The target is a DUF5659 domain-containing protein, or possibly one domain of it: MTTSSQNNVFVTSDIAIAAYLATHGFSLTECKRLPDGRFYFEFDDADNKARAKSVEFVNSDCCKFDNHVRNLKKILYKS

The starting design is an 80-residue minibinder: MEEEEEEEEEEERKERRRAIRILIERLKYDKALLELLLEMYKKSEDPETREVLAEAIEIMIDHIRENMERLERVIEELAQ

The site combines a helical surface with the edge of a sheet. The binder's first helix runs from target D61, C62 and F65, across A19, A22 and T23, to the loop residue L28. Its second helix lies against the strands carrying target C31, R33 and F39, and reaches I15.

Every structure and binding outcome here is a prediction, with no experiment behind it. Each design is compared with the working design, the best one so far, and all edits are to the binder.

## Design 1: E25K/M40F

Is the E25K/M40F variant predicted to bind worse than the starting design? Yes, far worse. Binder E25 only grazes target C62, while M40 lies along target L28, T29 and E30. The variant has no reliable placement on the target. A rigid ring may fit the strand edge less well than flexible methionine, but the charge reversal at 25 could also be responsible. Neither edit is kept.

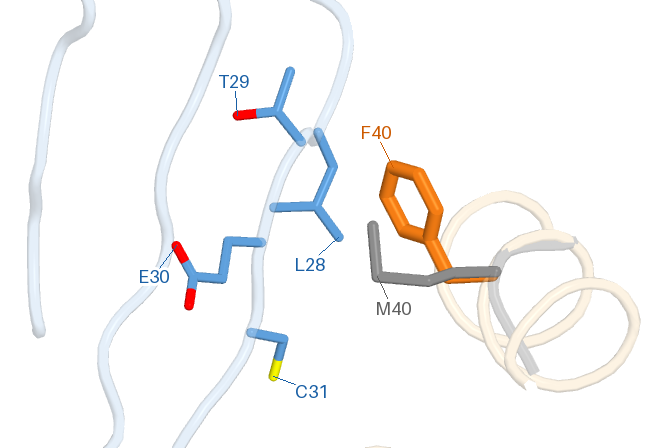
M40F laid onto the earlier pose near target L28, T29, E30 and C31, with the old side chain gray, the new one orange and target residues blue. Only one of the repeated predictions is pictured each time, with dashes for its possible hydrogen bonds; the description keeps to bonds found in a majority of the models.

## Design 2: L37K

Does L37K hurt predicted binding? Yes, severely. Binder L37 rests against target L28 and C31, and with lysine there the model finds no convincing complex. The likely cost is putting a charge, which needs water or a partner, into a nonpolar contact. L37 stays.

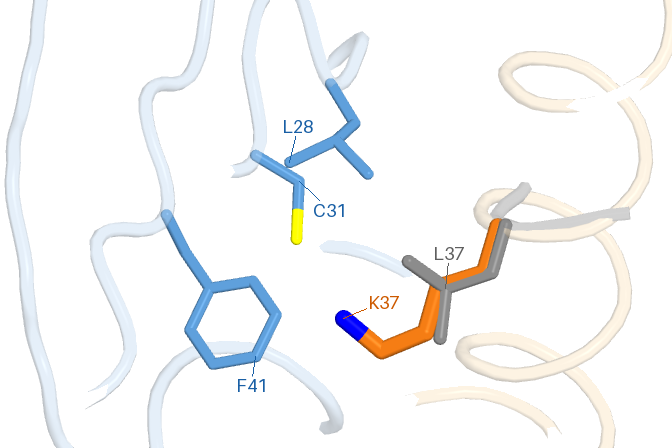
L37K laid onto the earlier pose near target L28, C31 and F41.

## Design 3: R26L

Does R26L push the predicted affinity up or down? Up. Binder R26 touches target A16 and C62 and forms a salt bridge with D66. Leucine gives up A16 and the salt bridge, keeps C62 and gains F65. Covering this hydrophobic patch seems to be worth more than the ion pair, and leucine also suits a helix well. R26L enters the working design.

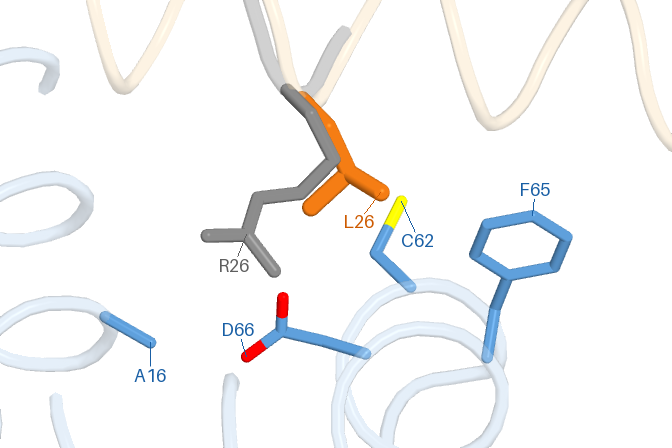
R26L with target A16, C62, F65 and D66.

## Design 4: V52I

Is the V52I variant expected to bind worse than the working design? Yes, much worse. Binder V52 nestles among target C31, K32, R33 and F39. Isoleucine retains C31 and K32 but loses R33 and F39, and a new contact between binder L33 and target F41 does not make up the difference. Even one extra carbon may be enough to unseat the second helix from the sheet. V52 stays.

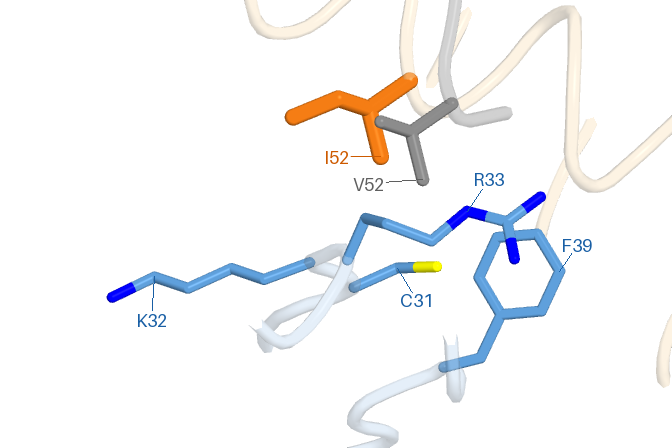
V52I with target C31, K32, R33 and F39.

## Design 5: Y29M

Does Y29M hurt binding in the model? Yes, it does. Binder Y29 spans target A19, Y20, T23, F57 and C62. Methionine still reaches A19, Y20 and F57, but lets go of T23 and C62. A broad aromatic ring apparently fills this space between target helices better than a slender chain. Y29 stays.

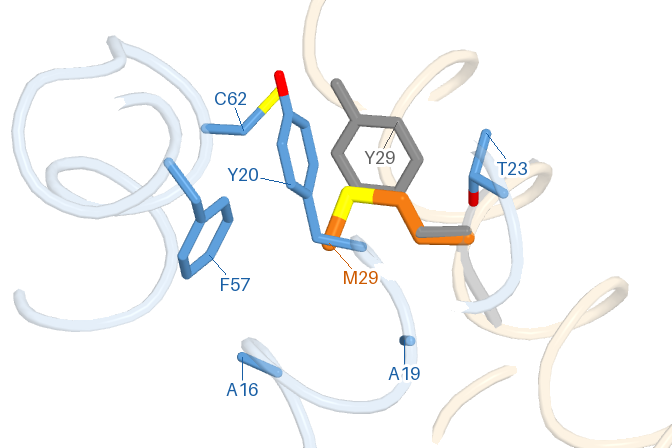
Y29M with target A16, A19, Y20, T23, F57 and C62.

## Design 6: A56L

Which way does A56L move the computed affinity? Sharply down. Binder A56 sits against the ring of target F39, and the leucine variant has no dependable bound arrangement. Both residues are nonpolar and favor helices, so size is the probable cause: there seems to be room for little more than a methyl group. A56 stays.

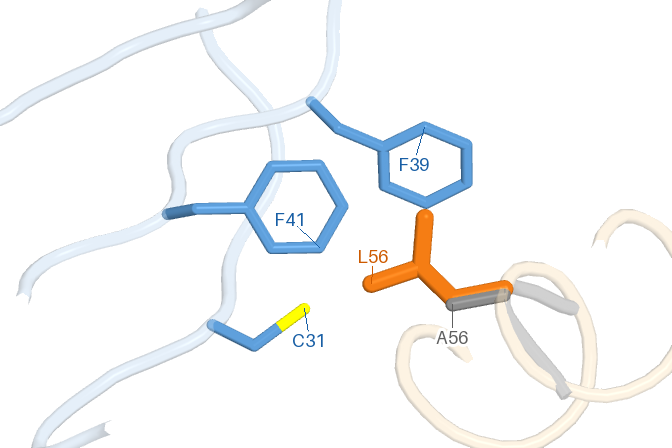
A56L laid onto the earlier pose near target C31, F39 and F41.

## Design 7: E8P

Is the E8P variant a poorer predicted binder than the working design? No, it is better. Binder position 8 lies in the glutamate run near the N terminus, and neither residue makes a lasting contact with the target. Proline removes a negative charge and may change where the first helix begins, but the contacts do not explain the gain. E8P joins R26L in the working design.

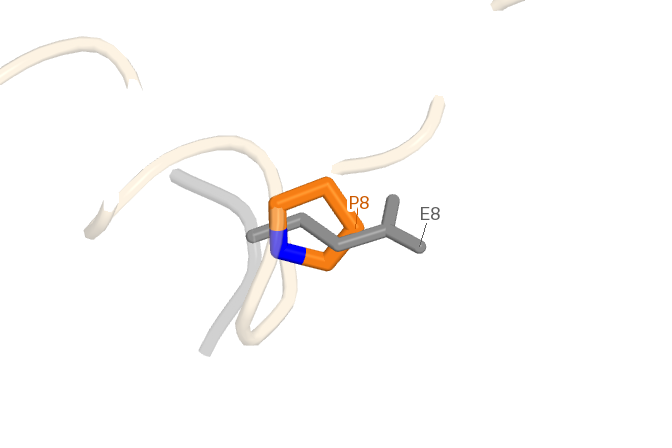
E8P, with no target residue close enough to be drawn.

## Design 8: E55K/I59D

Does E55K/I59D harm predicted binding? Yes, badly. Binder E55 forms a salt bridge with target R33, and I59 leans on target F39. After the edits, no credible docking emerges. Lysine would face a like charge, and aspartate would put a carboxylate against an aromatic ring while weakening the helix. Either could be damaging, and their shares cannot be separated. Both are dropped.

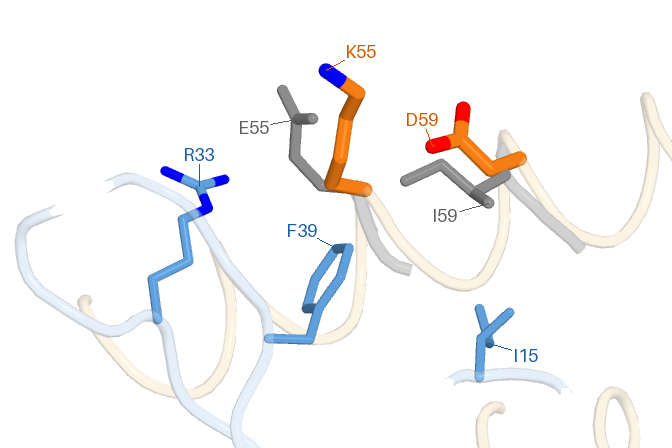
E55K/I59D laid onto the earlier pose near target I15, R33 and F39.

## Design 9: L36F/A56L

Does L36F/A56L raise or lower the expected affinity? It lowers it greatly. Binder L36 touches target A22 and L28, and A56 touches target F39; with both enlarged, the binder's position becomes uncertain. A56L has already had this effect alone, so the result says little about phenylalanine at 36. Neither edit is kept.

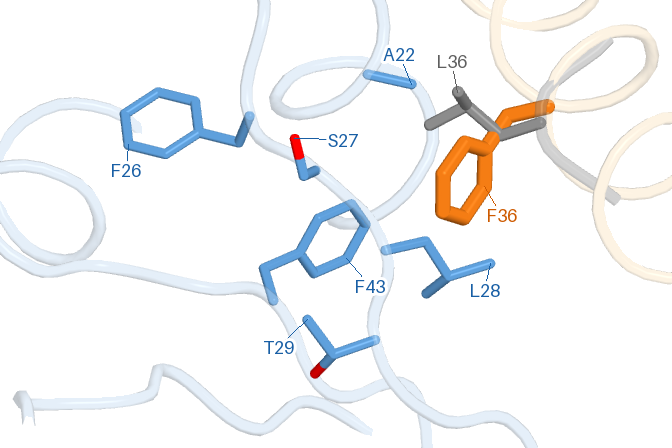
L36F laid onto the earlier pose near target A22, F26, S27, L28, T29 and F43.

## Design 10: A56L

Is the A56L variant predicted to bind worse now that the working design carries E8P? Yes, again far worse. The close fit of binder A56 against target F39 gives way to a complex the model cannot place with confidence. The distant proline evidently does nothing to relieve the presumed crowding. A56 stays.

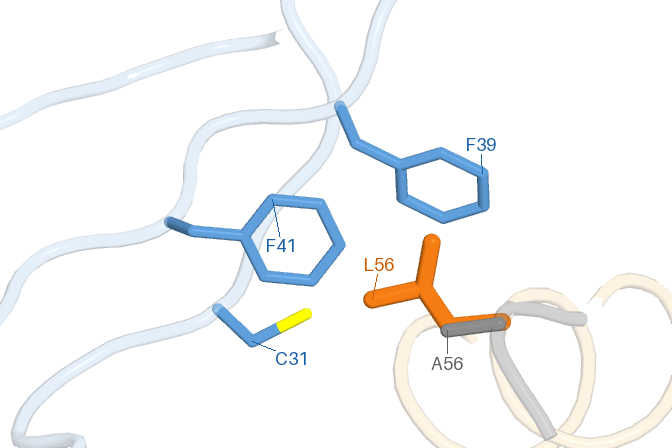
A56L laid onto the earlier pose near target C31, F39 and F41.

## Design 11: L26E

Does L26E hurt the modelled binding? Yes, heavily. Binder L26 covers target C62 and F65, whereas glutamate leaves no trustworthy pose. The residues tried here suggest an order: leucine matches the nonpolar patch, arginine gets by with its long chain and a salt bridge to target D66, and glutamate covers the patch poorly and may repel D66. L26 stays.

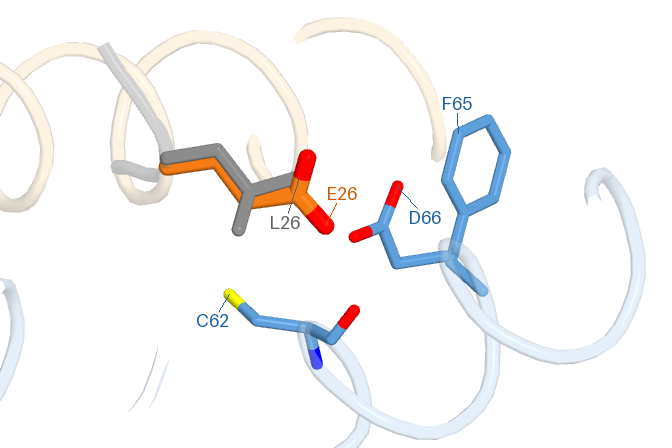
L26E laid onto the earlier pose near target C62, F65 and D66.

## Design 12: L33F/L53K

Does L33F/L53K send the predicted affinity up or down? Far down. In the working design, binder L33 fits against target I15, A18, A19 and A22, and L53 meets target C31. The variant's binding mode is unresolved. Phenylalanine may be too bulky for the center of the interface, and lysine may bring a charge into a nonpolar spot, but neither edit is tested alone. Both leucines stay.

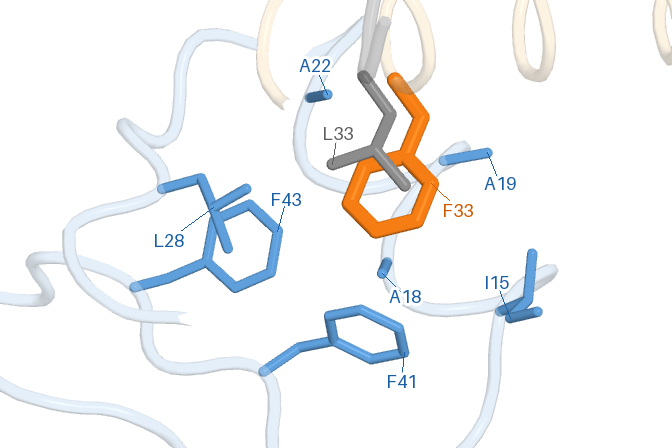
L33F with target I15, A18, A19, A22, L28, F41 and F43.

## Design 13: I22W

Is the I22W variant computed to bind worse than the working design? Yes, by a wide margin. Binder I22 lies against target D61, C62 and F65, and tryptophan yields no well-defined complex. Its large indole probably cannot fit where the two helices approach, however hydrophobic it is. I22 stays.

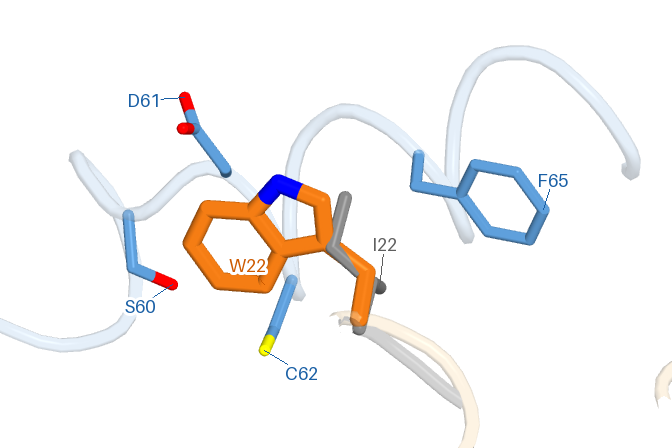
I22W laid onto the earlier pose near target S60, D61, C62 and F65.

## Design 14: E9T/Y29M

Does E9T/Y29M weaken predicted binding? Yes, greatly. Binder position 9 has no persistent target contact with either residue, while M29 again loses target T23 and C62. This time the binder also shifts, and its L33 parts from target A22. The drop is larger than for Y29M alone, but both E9T and the inherited E8P distinguish this variant from that one, so the source of the extra loss is unclear. Both new edits are dropped.

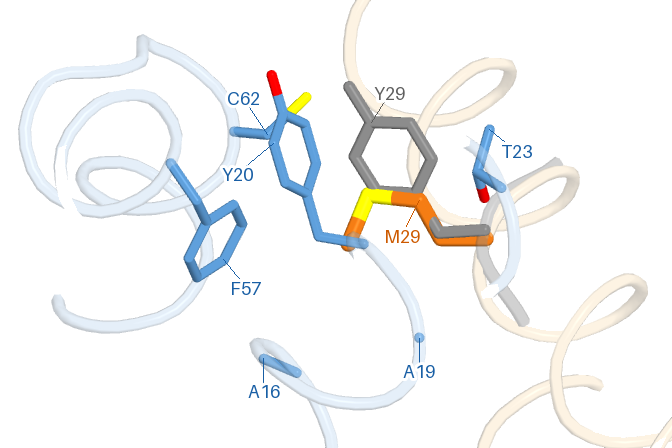
Y29M with target A16, A19, Y20, T23, F57 and C62.

## Design 15: I22P

Where does I22P take the modelled affinity? A long way down. Proline keeps the contact with target F65 but loses D61 and C62, and the salt bridge from binder R18 to target D61 disappears. Lacking a backbone NH, proline probably distorts a stretch of helix that, unlike position 8, lies on the target. Together with I22W, this suggests a need for a medium-sized side chain on a regular helix. I22 stays.

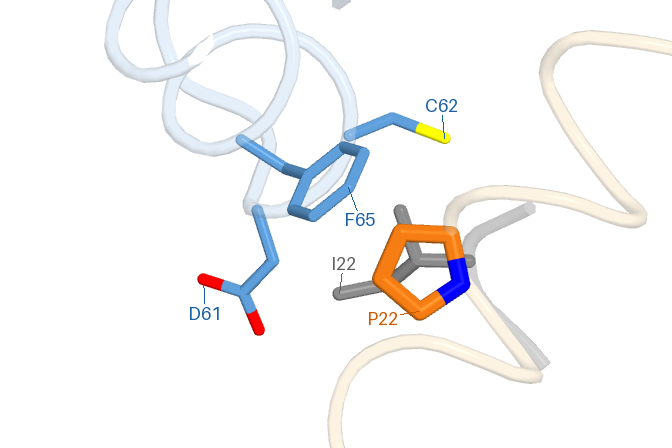
I22P with target D61, C62 and F65.

## Design 16: L36Q/H63R

Is the L36Q/H63R variant predicted to bind worse than the working design? No, it is better. Binder L36 makes nonpolar contact with target A22 and L28. Glutamine leaves A22, lies along S27 and L28, and hydrogen-bonds to the backbone of F26 and L28. An amide plausibly suits this loop because it can satisfy backbone groups that leucine cannot. Meanwhile, binder H63 only brushes target D66, whereas R63 rests against target I15. Either edit or both may supply the gain, and both are kept.

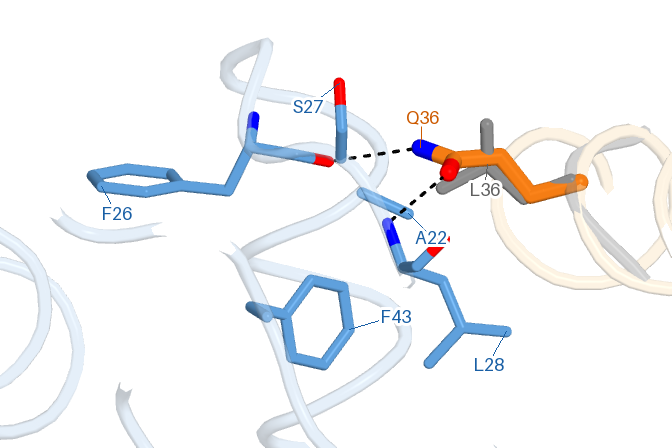
L36Q with target A22, F26, S27, L28 and F43.

## The final design

The best design carries E8P/R26L/L36Q/H63R: MEEEEEEPEEEERKERRRAIRILIELLKYDKALLEQLLEMYKKSEDPETREVLAEAIEIMIDRIRENMERLERVIEELAQ

It is predicted to bind far better than the starting design, and its interface is modelled with confidence.

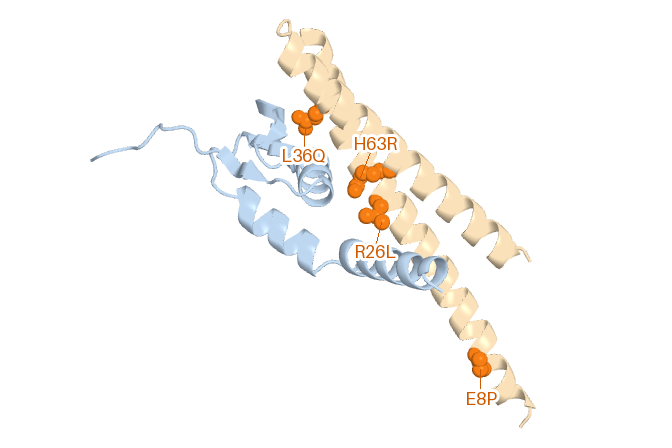
The whole final complex, with the target pale blue, the binder pale orange and the side chains that differ from the start as orange spheres.

## What this target wants

On the first helix, the predictions favor medium-sized aliphatic residues at binder 22 and 26 over target C62 and F65, tyrosine at 29 spanning the target helices, and leucine at 37 against target L28 and C31. On the second, they favor valine at 52 and alanine at 56, close against the sheet around target F39.

Other preferences rest on paired edits and are less certain. They include binder Q36 at the target's loop backbone together with R63 at target I15, and keeping binder L33, M40, L53, I59 and the E55 salt bridge to target R33. Proline at binder 8 is favored for reasons the interface does not reveal.

The predictions argue against extra bulk at binder 22, 52 and 56, proline at 22, glutamate at 26, lysine at 37 and methionine at 29. Overall, they favor closely fitted nonpolar side chains in the middle of the interface, with polar groups placed where the target offers a partner.